# Tuning a minibinder against an SRPBCC family protein

The target, an SRPBCC family protein from Bacillaceae: MFSGEFTYETTIHDKKEDVWEFFLYTSNLEKLSGFPKVKVVDGERTEEGETIQLQIKGGLVSPVWKARITEVNEGNYFIDKGEKLPFPFITWQHIHRFIEEDNMTIMKDEVAYTSWLPPAVVKTGLKQMFKDREKKIKTIFS

The starting design, a minibinder of 81 residues: HHHHESKGETKKEKEEDLEEQILVMIEFVEFIVRIMLKDAKEDDGDDEKNSEKTIIKIIRVVIELIDAFIRYLEEKMKALN

Folding the sequences together gives this model.
Amino acid sequence: MFSGEFTYETTIHDKKEDVWEFFLYTSNLEKLSGFPKVKVVDGERTEEGETIQLQIKGGLVSPVWKARITEVNEGNYFIDKGEKLPFPFITWQHIHRFIEEDNMTIMKDEVAYTSWLPPAVVKTGLKQMFKDREKKIKTIFS
Amino acid sequence: HHHHESKGETKKEKEEDLEEQILVMIEFVEFIVRIMLKDAKEDDGDDEKNSEKTIIKIIRVVIELIDAFIRYLEEKMKALN
């Protein structure tokens, strides 16, 4: 079993308040998914103590990804932890940070995980997923 | 003595979950290979040499994925017993 960390930074041309509000609603997670596509099956808002349940649309199967929001610092960050994860993940923690610079928002995704796969392989998949998400984000906030 | 009946998912449910994870693994392998092929096209203008290096890298990653998945199956088979 392997431990890994991954970070991704996206510059969004909008105020932190508007970006923060967009990420509060789980239906917007579906709009951000490129590949893999994601469907929200449970959970409406990002609120501390609540769970969010997603289906990862892979084509042949749609495995469940269940996460709990463990901490919310209003407007600054929120943290989710995996409760049910598909292969290759064993544990998952994701910090969503929002930093305002001038009229823009710097969004930082900080992921810590354990998996059955080496970090180099996991990083390859995560990098592509966040790159696709960044394209969707920039389209929405264009 | 509070035993964990909810922890003792039926064998049928565990087998269906295992089958799902096998399919997830197959799709994950395909996803990773597709990314590696895409990256190779974008990184180098020497298609012939790049293709040979890319194939070797893919084979190595697939071997690692198979090895990791065998270990995963071993753990899941312990849970079935």

The site is largely hydrophobic. The target offers a loop bearing G58, G59, L60, V61 and P63, a patch formed by loop residues F87, P88, W116 and L117, and a helix face running from V121 to K131, with F35 nearby. The binder's first helix reaches all of these regions, while its second lies against target F87, W116 and L117.

All structures and binding outcomes here are computed, not measured. Each variant is built on, and compared with, the parent sequence, meaning the best design so far.

1. The first variant combines E20->R and A68->V. Binder E20, on the first helix, rests against target P63, and A68, on the second, grazes target W116 and L117. The predicted effect on binding is unfavorable, and the pair is dropped. The model cannot place this variant on the target with confidence, so there are no new contacts to read. The charge reversal, the added bulk or both could be responsible.

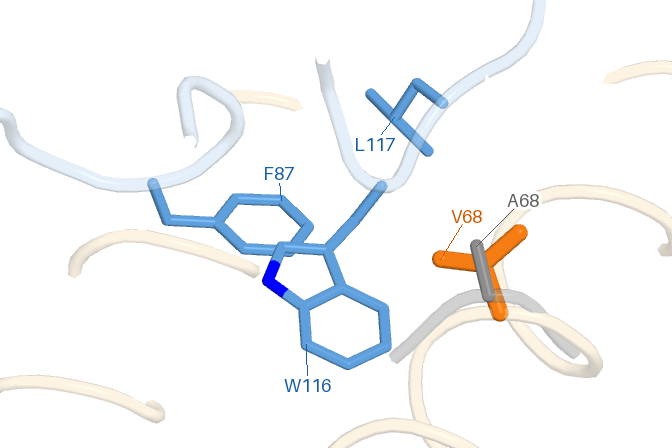
A68->V is shown near target F87, W116 and L117, with the old side chain in gray, the new one in orange and target residues in blue. Only one of the repeated predictions is pictured each time, with dashes for its possible hydrogen bonds; the discussion ignores those that don't recur across predictions.

2. Y72->F removes the hydroxyl from a second-helix residue that lies against target F87 and W116. In the model, this leaves affinity about unchanged, and the parent sequence keeps Y72. Phenylalanine meets the same partners, which suggests that the ring makes the contact and the hydroxyl adds little.

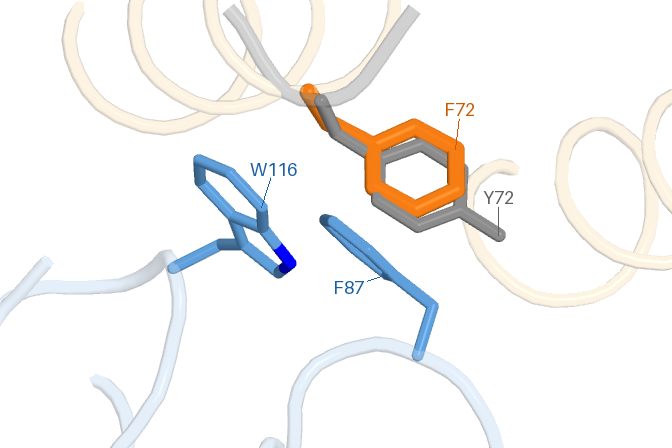
Y72->F is shown with target F87 and W116.

3. E27->D shortens a first-helix side chain that touches target G58 and L60 and hydrogen bonds to the backbone of L60 and V61. Per the model, binding moves upward, and D27 joins the parent sequence. Aspartate keeps those interactions and adds contact and a backbone hydrogen bond with target G59. Binder L23 and I26 now reach target L60, and V24 reaches target V61, although binder F31 loses target Q128. Backbone NH groups in a loop are natural partners for a carboxylate, and the shorter side chain probably lets helix and loop sit closer together.

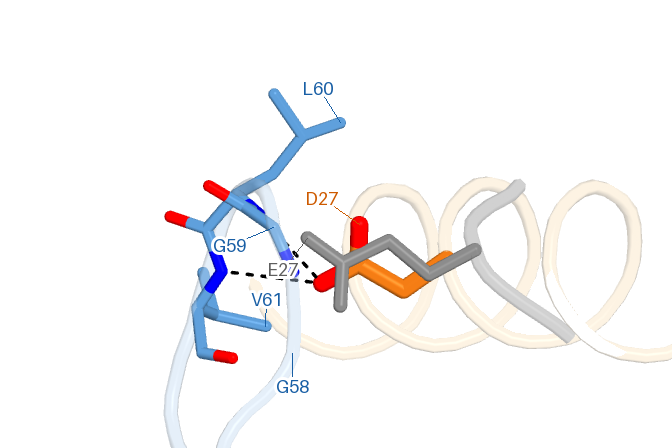
E27->D is shown with target G58, G59, L60 and V61.

4. R71->K and E75->F both alter the second helix beside target W116, which R71 brushes and E75 leans on. With these built in, the target is expected to find the binder an essentially unchanged partner, and neither is kept. Both K71 and F75 lie against W116, so extra contact with this tryptophan apparently need not bring a gain.

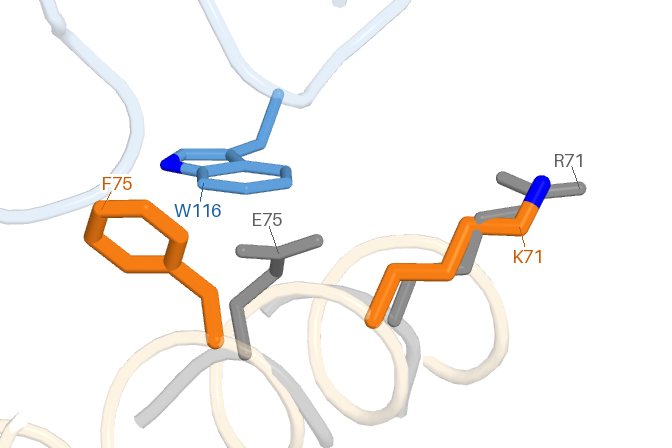
E75->F and R71->K are shown with target W116.

5. E75->H replaces that same glutamate against target W116, this time alone. The prediction: no real change in binding, so E75 stays. Histidine keeps the contact, binder R71 gains a hydrogen bond to the backbone of target W116, and binder Q21 loses its bond to the backbone of target F87. These shifts may cancel, or each may matter little.

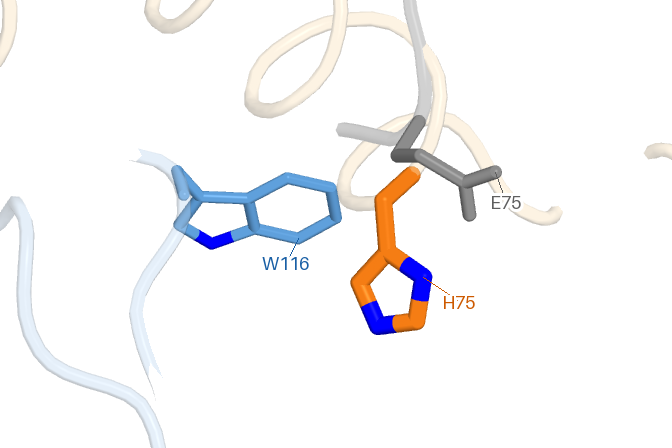
E75->H is shown beside target W116.

6. K38->N and R71->K change residues with only glancing contacts, first-helix K38 with target Q128 and R71 with target W116. The pair is evaluated for its effect on binding, and the computed call is neutral, leaving the parent sequence as it is. N38 has no lasting partner, K71 settles against W116, and binder E20 picks up target V61. Both mutated positions seem peripheral.

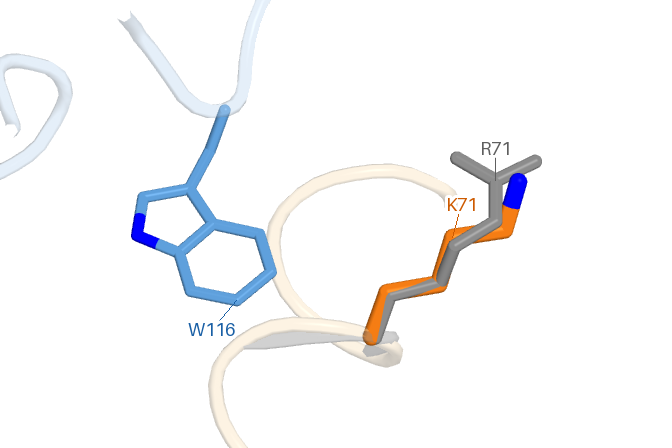
R71->K is shown beside target W116.

7. K38->G removes the side chain that skims target Q128. Here is what that does in the model: it keeps affinity about the same, and K38 is retained. Glycine makes no persistent contact with the target. As with asparagine, the lysine is hardly missed, so it probably contributes little.

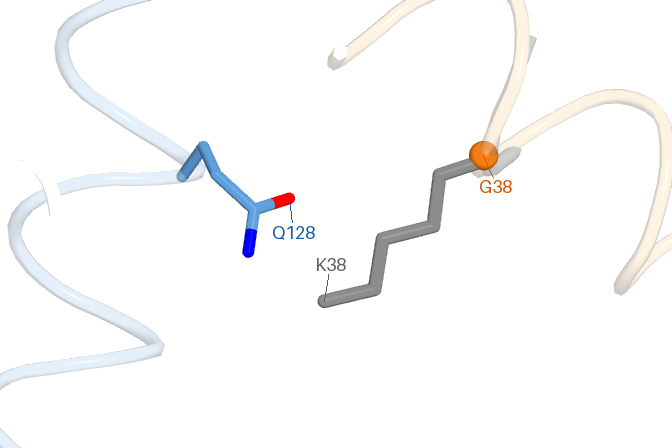
K38->G is shown near target Q128.

8. I35->D puts an acid in the first helix where isoleucine sits against target T124 and Q128. Relative to the parent sequence, predicted binding moves sharply downward, and the mutation is discarded. No reliable bound arrangement emerges, so contacts cannot explain the result. A plausible cause is that a carboxylate would have to shed water to occupy a spot suited to a nonpolar group. Aspartate also tends to destabilize the middle of a helix.

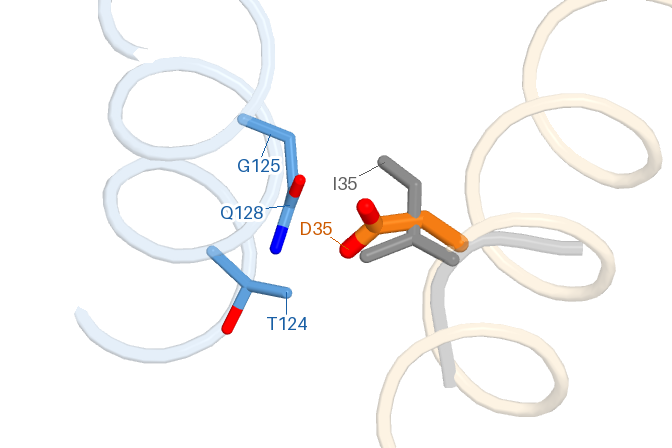
I35->D is shown with target T124, G125 and Q128.

9. Y72->D exchanges the ring lying on target F87 and W116 for a short acid. If it is built in, the target is predicted to find the binder a looser partner, so Y72 stays. D72 still touches both residues and even hydrogen bonds to W116, but binder V24 loses its contact with target F87 and Q21 its backbone hydrogen bond there. Since phenylalanine is tolerated, the likely loss is the broad nonpolar surface, which a new hydrogen bond does not replace.

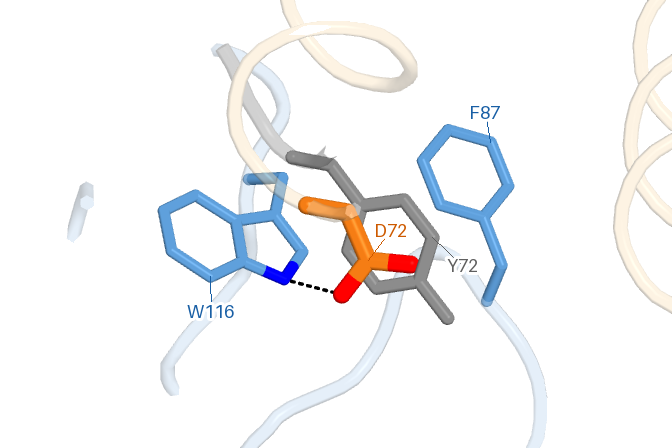
Y72->D is shown with target F87 and W116.

10. R71->M takes the charge off a side chain that only brushes target W116. The modelled result: about the same binding, and the mutation is not carried forward. Methionine's contact is just as faint, suggesting that the positive charge matters little here.

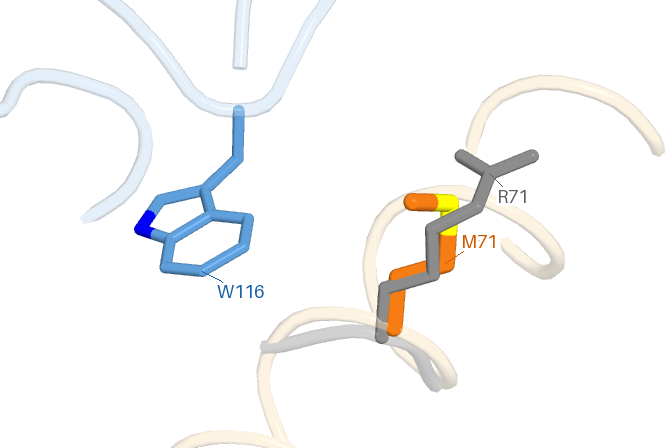
R71->M is shown near target W116.

11. I35->R and Y72->M replace the isoleucine on target T124 and Q128 and the tyrosine on target F87 and W116. The model's call on binding is unfavorable, and both are dropped. Each new residue keeps the old partners, and R35 adds a hydrogen bond to Q128, so the contacts do not account for the decline. A long charged side chain at binder position 35, the missing ring at 72, or both may be the cause.

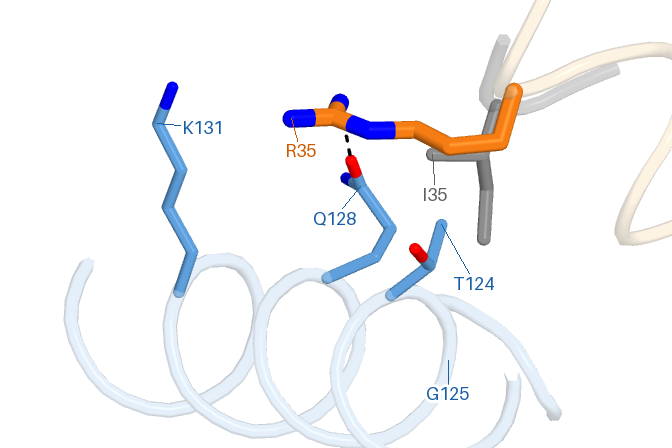
I35->R is shown with target T124, G125, Q128 and K131.

12. Q21->M comes with D27->E, a return to the starting residue. In the first helix, Q21 hydrogen bonds to the backbone of target F87, and D27 to that of target G59, L60 and V61. Together the mutations greatly lower predicted affinity, and the parent sequence stands. M21 finds no stable partner, while E27 makes the same loop contacts as aspartate. However, binder V24 loses target V61 and F87, and I26 loses target L60. This fits the idea that aspartate helps through its neighbors' packing, though the loss cannot be apportioned between the two mutations.

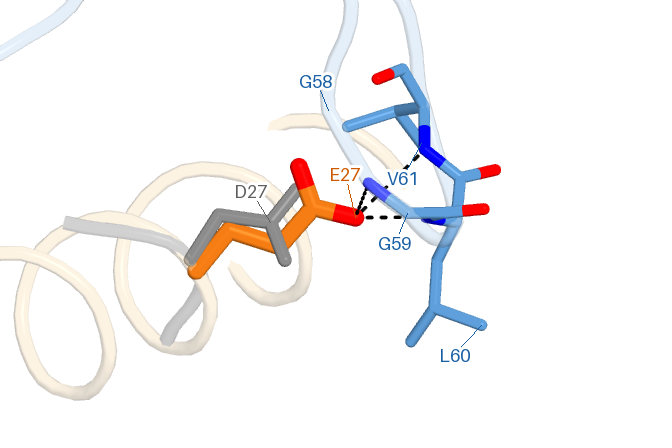
D27->E is shown with target G58, G59, L60 and V61.

13. I35->L swaps the isoleucine against target T124 and Q128 for its isomer. Per the model, binding moves downward, and leucine is not adopted. L35 touches the same residues, while binder F31 loses a contact with target P36. Hydrophobicity barely changes, so shape is the likelier explanation: leucine branches farther from the backbone and may fit the target helix less comfortably.

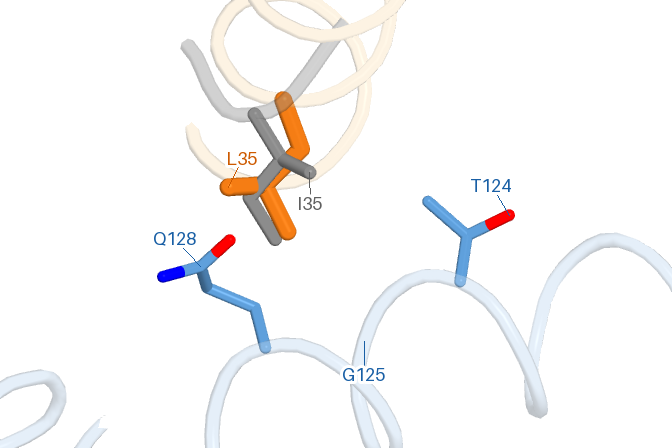
I35->L is shown with target T124, G125 and Q128.

14. I35->V trims the residue on target T124 and Q128, while L65->M changes a second-helix residue on target L117 and V121. With both in place, the target is expected to find the binder a tighter partner, and this variant becomes the parent sequence. V35 and M65 keep those partners, binder F31 regains target Q128, and binder E64 reaches target P118. Valine preserves isoleucine's beta-branching, a fork next to the backbone, with less bulk, and flexible methionine may adapt better to its surroundings. Either or both could supply the gain.

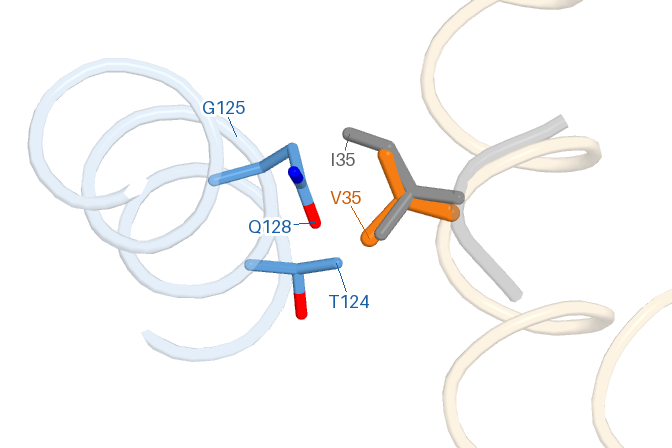
I35->V is shown with target T124, G125 and Q128.

15. F28->L replaces a first-helix ring that rests on target P88 and L117. Here is what it does to the binder: it raises predicted affinity, and L28 enters the parent sequence. Leucine keeps P88 and meets target F87 in place of L117. The smaller side chain may fit this loop more easily than a rigid ring does.

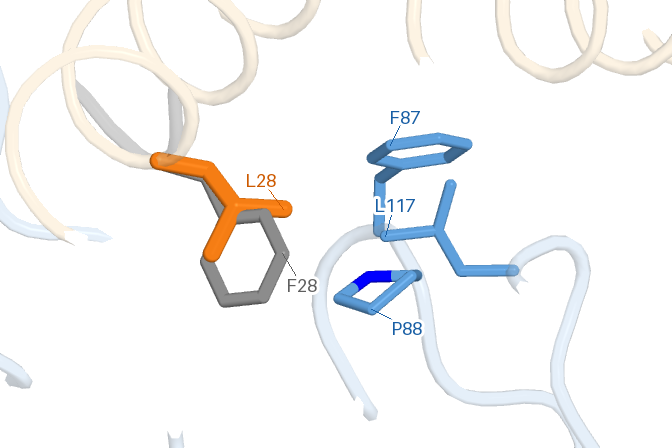
F28->L is shown with target F87, P88 and L117.

16. M25->L changes a first-helix residue lying against target F87, and D67->A a second-helix residue with no regular target contact. The computed effect on binding is neutral, and neither is kept. L25 only grazes F87, and A67 remains without a partner. Binder V24 loses target F87 while F31 gains target P36, so small losses and gains may balance.

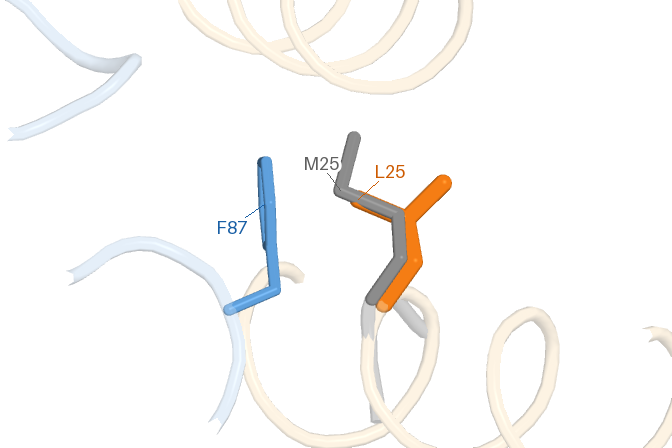
M25->L is shown beside target F87.

The best design overall is variant 15, which carries E27->D, F28->L, I35->V and L65->M. It is predicted to bind far better than the starting design, and its interface is modelled with confidence.

Its sequence: HHHHESKGETKKEKEEDLEEQILVMIDLVEFIVRVMLKDAKEDDGDDEKNSEKTIIKIIRVVIEMIDAFIRYLEEKMKALN

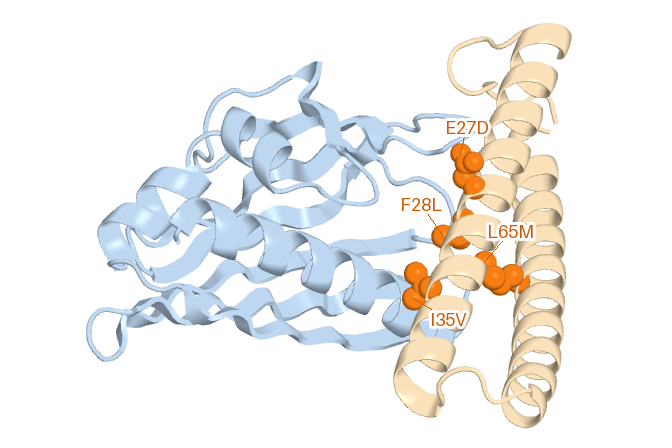
The whole final complex is shown with the target in pale blue, the binder in pale orange and the side chains that differ from the start as orange spheres.

At the target's G58 to V61 loop, the predictions favor a short carboxylate, binder D27, hydrogen bonding to the backbone while nonpolar L23, V24 and I26 cover the loop's side chains. Around target F87, P88 and W116, they favor leucine over phenylalanine at binder position 28 and an aromatic ring at 72, with or without a hydroxyl. Along the target helix, they favor a compact, beta-branched hydrophobic residue at binder position 35, with V35 and M65 the best combination tried. Binder F31, I32 and F69 also line the interface, but no variant tests them.

The predictions argue against aspartate at binder position 35 or 72, leucine at 35 and glutamate at 27. They also disfavor three pairs, without separating their members: E20->R with A68->V, I35->R with Y72->M, and Q21->M with D27->E. Binder positions 38, 71 and 75 tolerate the mutations tried but offer no predicted gain. Away from the loop held by D27, this target appears to reward well-fitted nonpolar side chains more than added hydrogen bonds.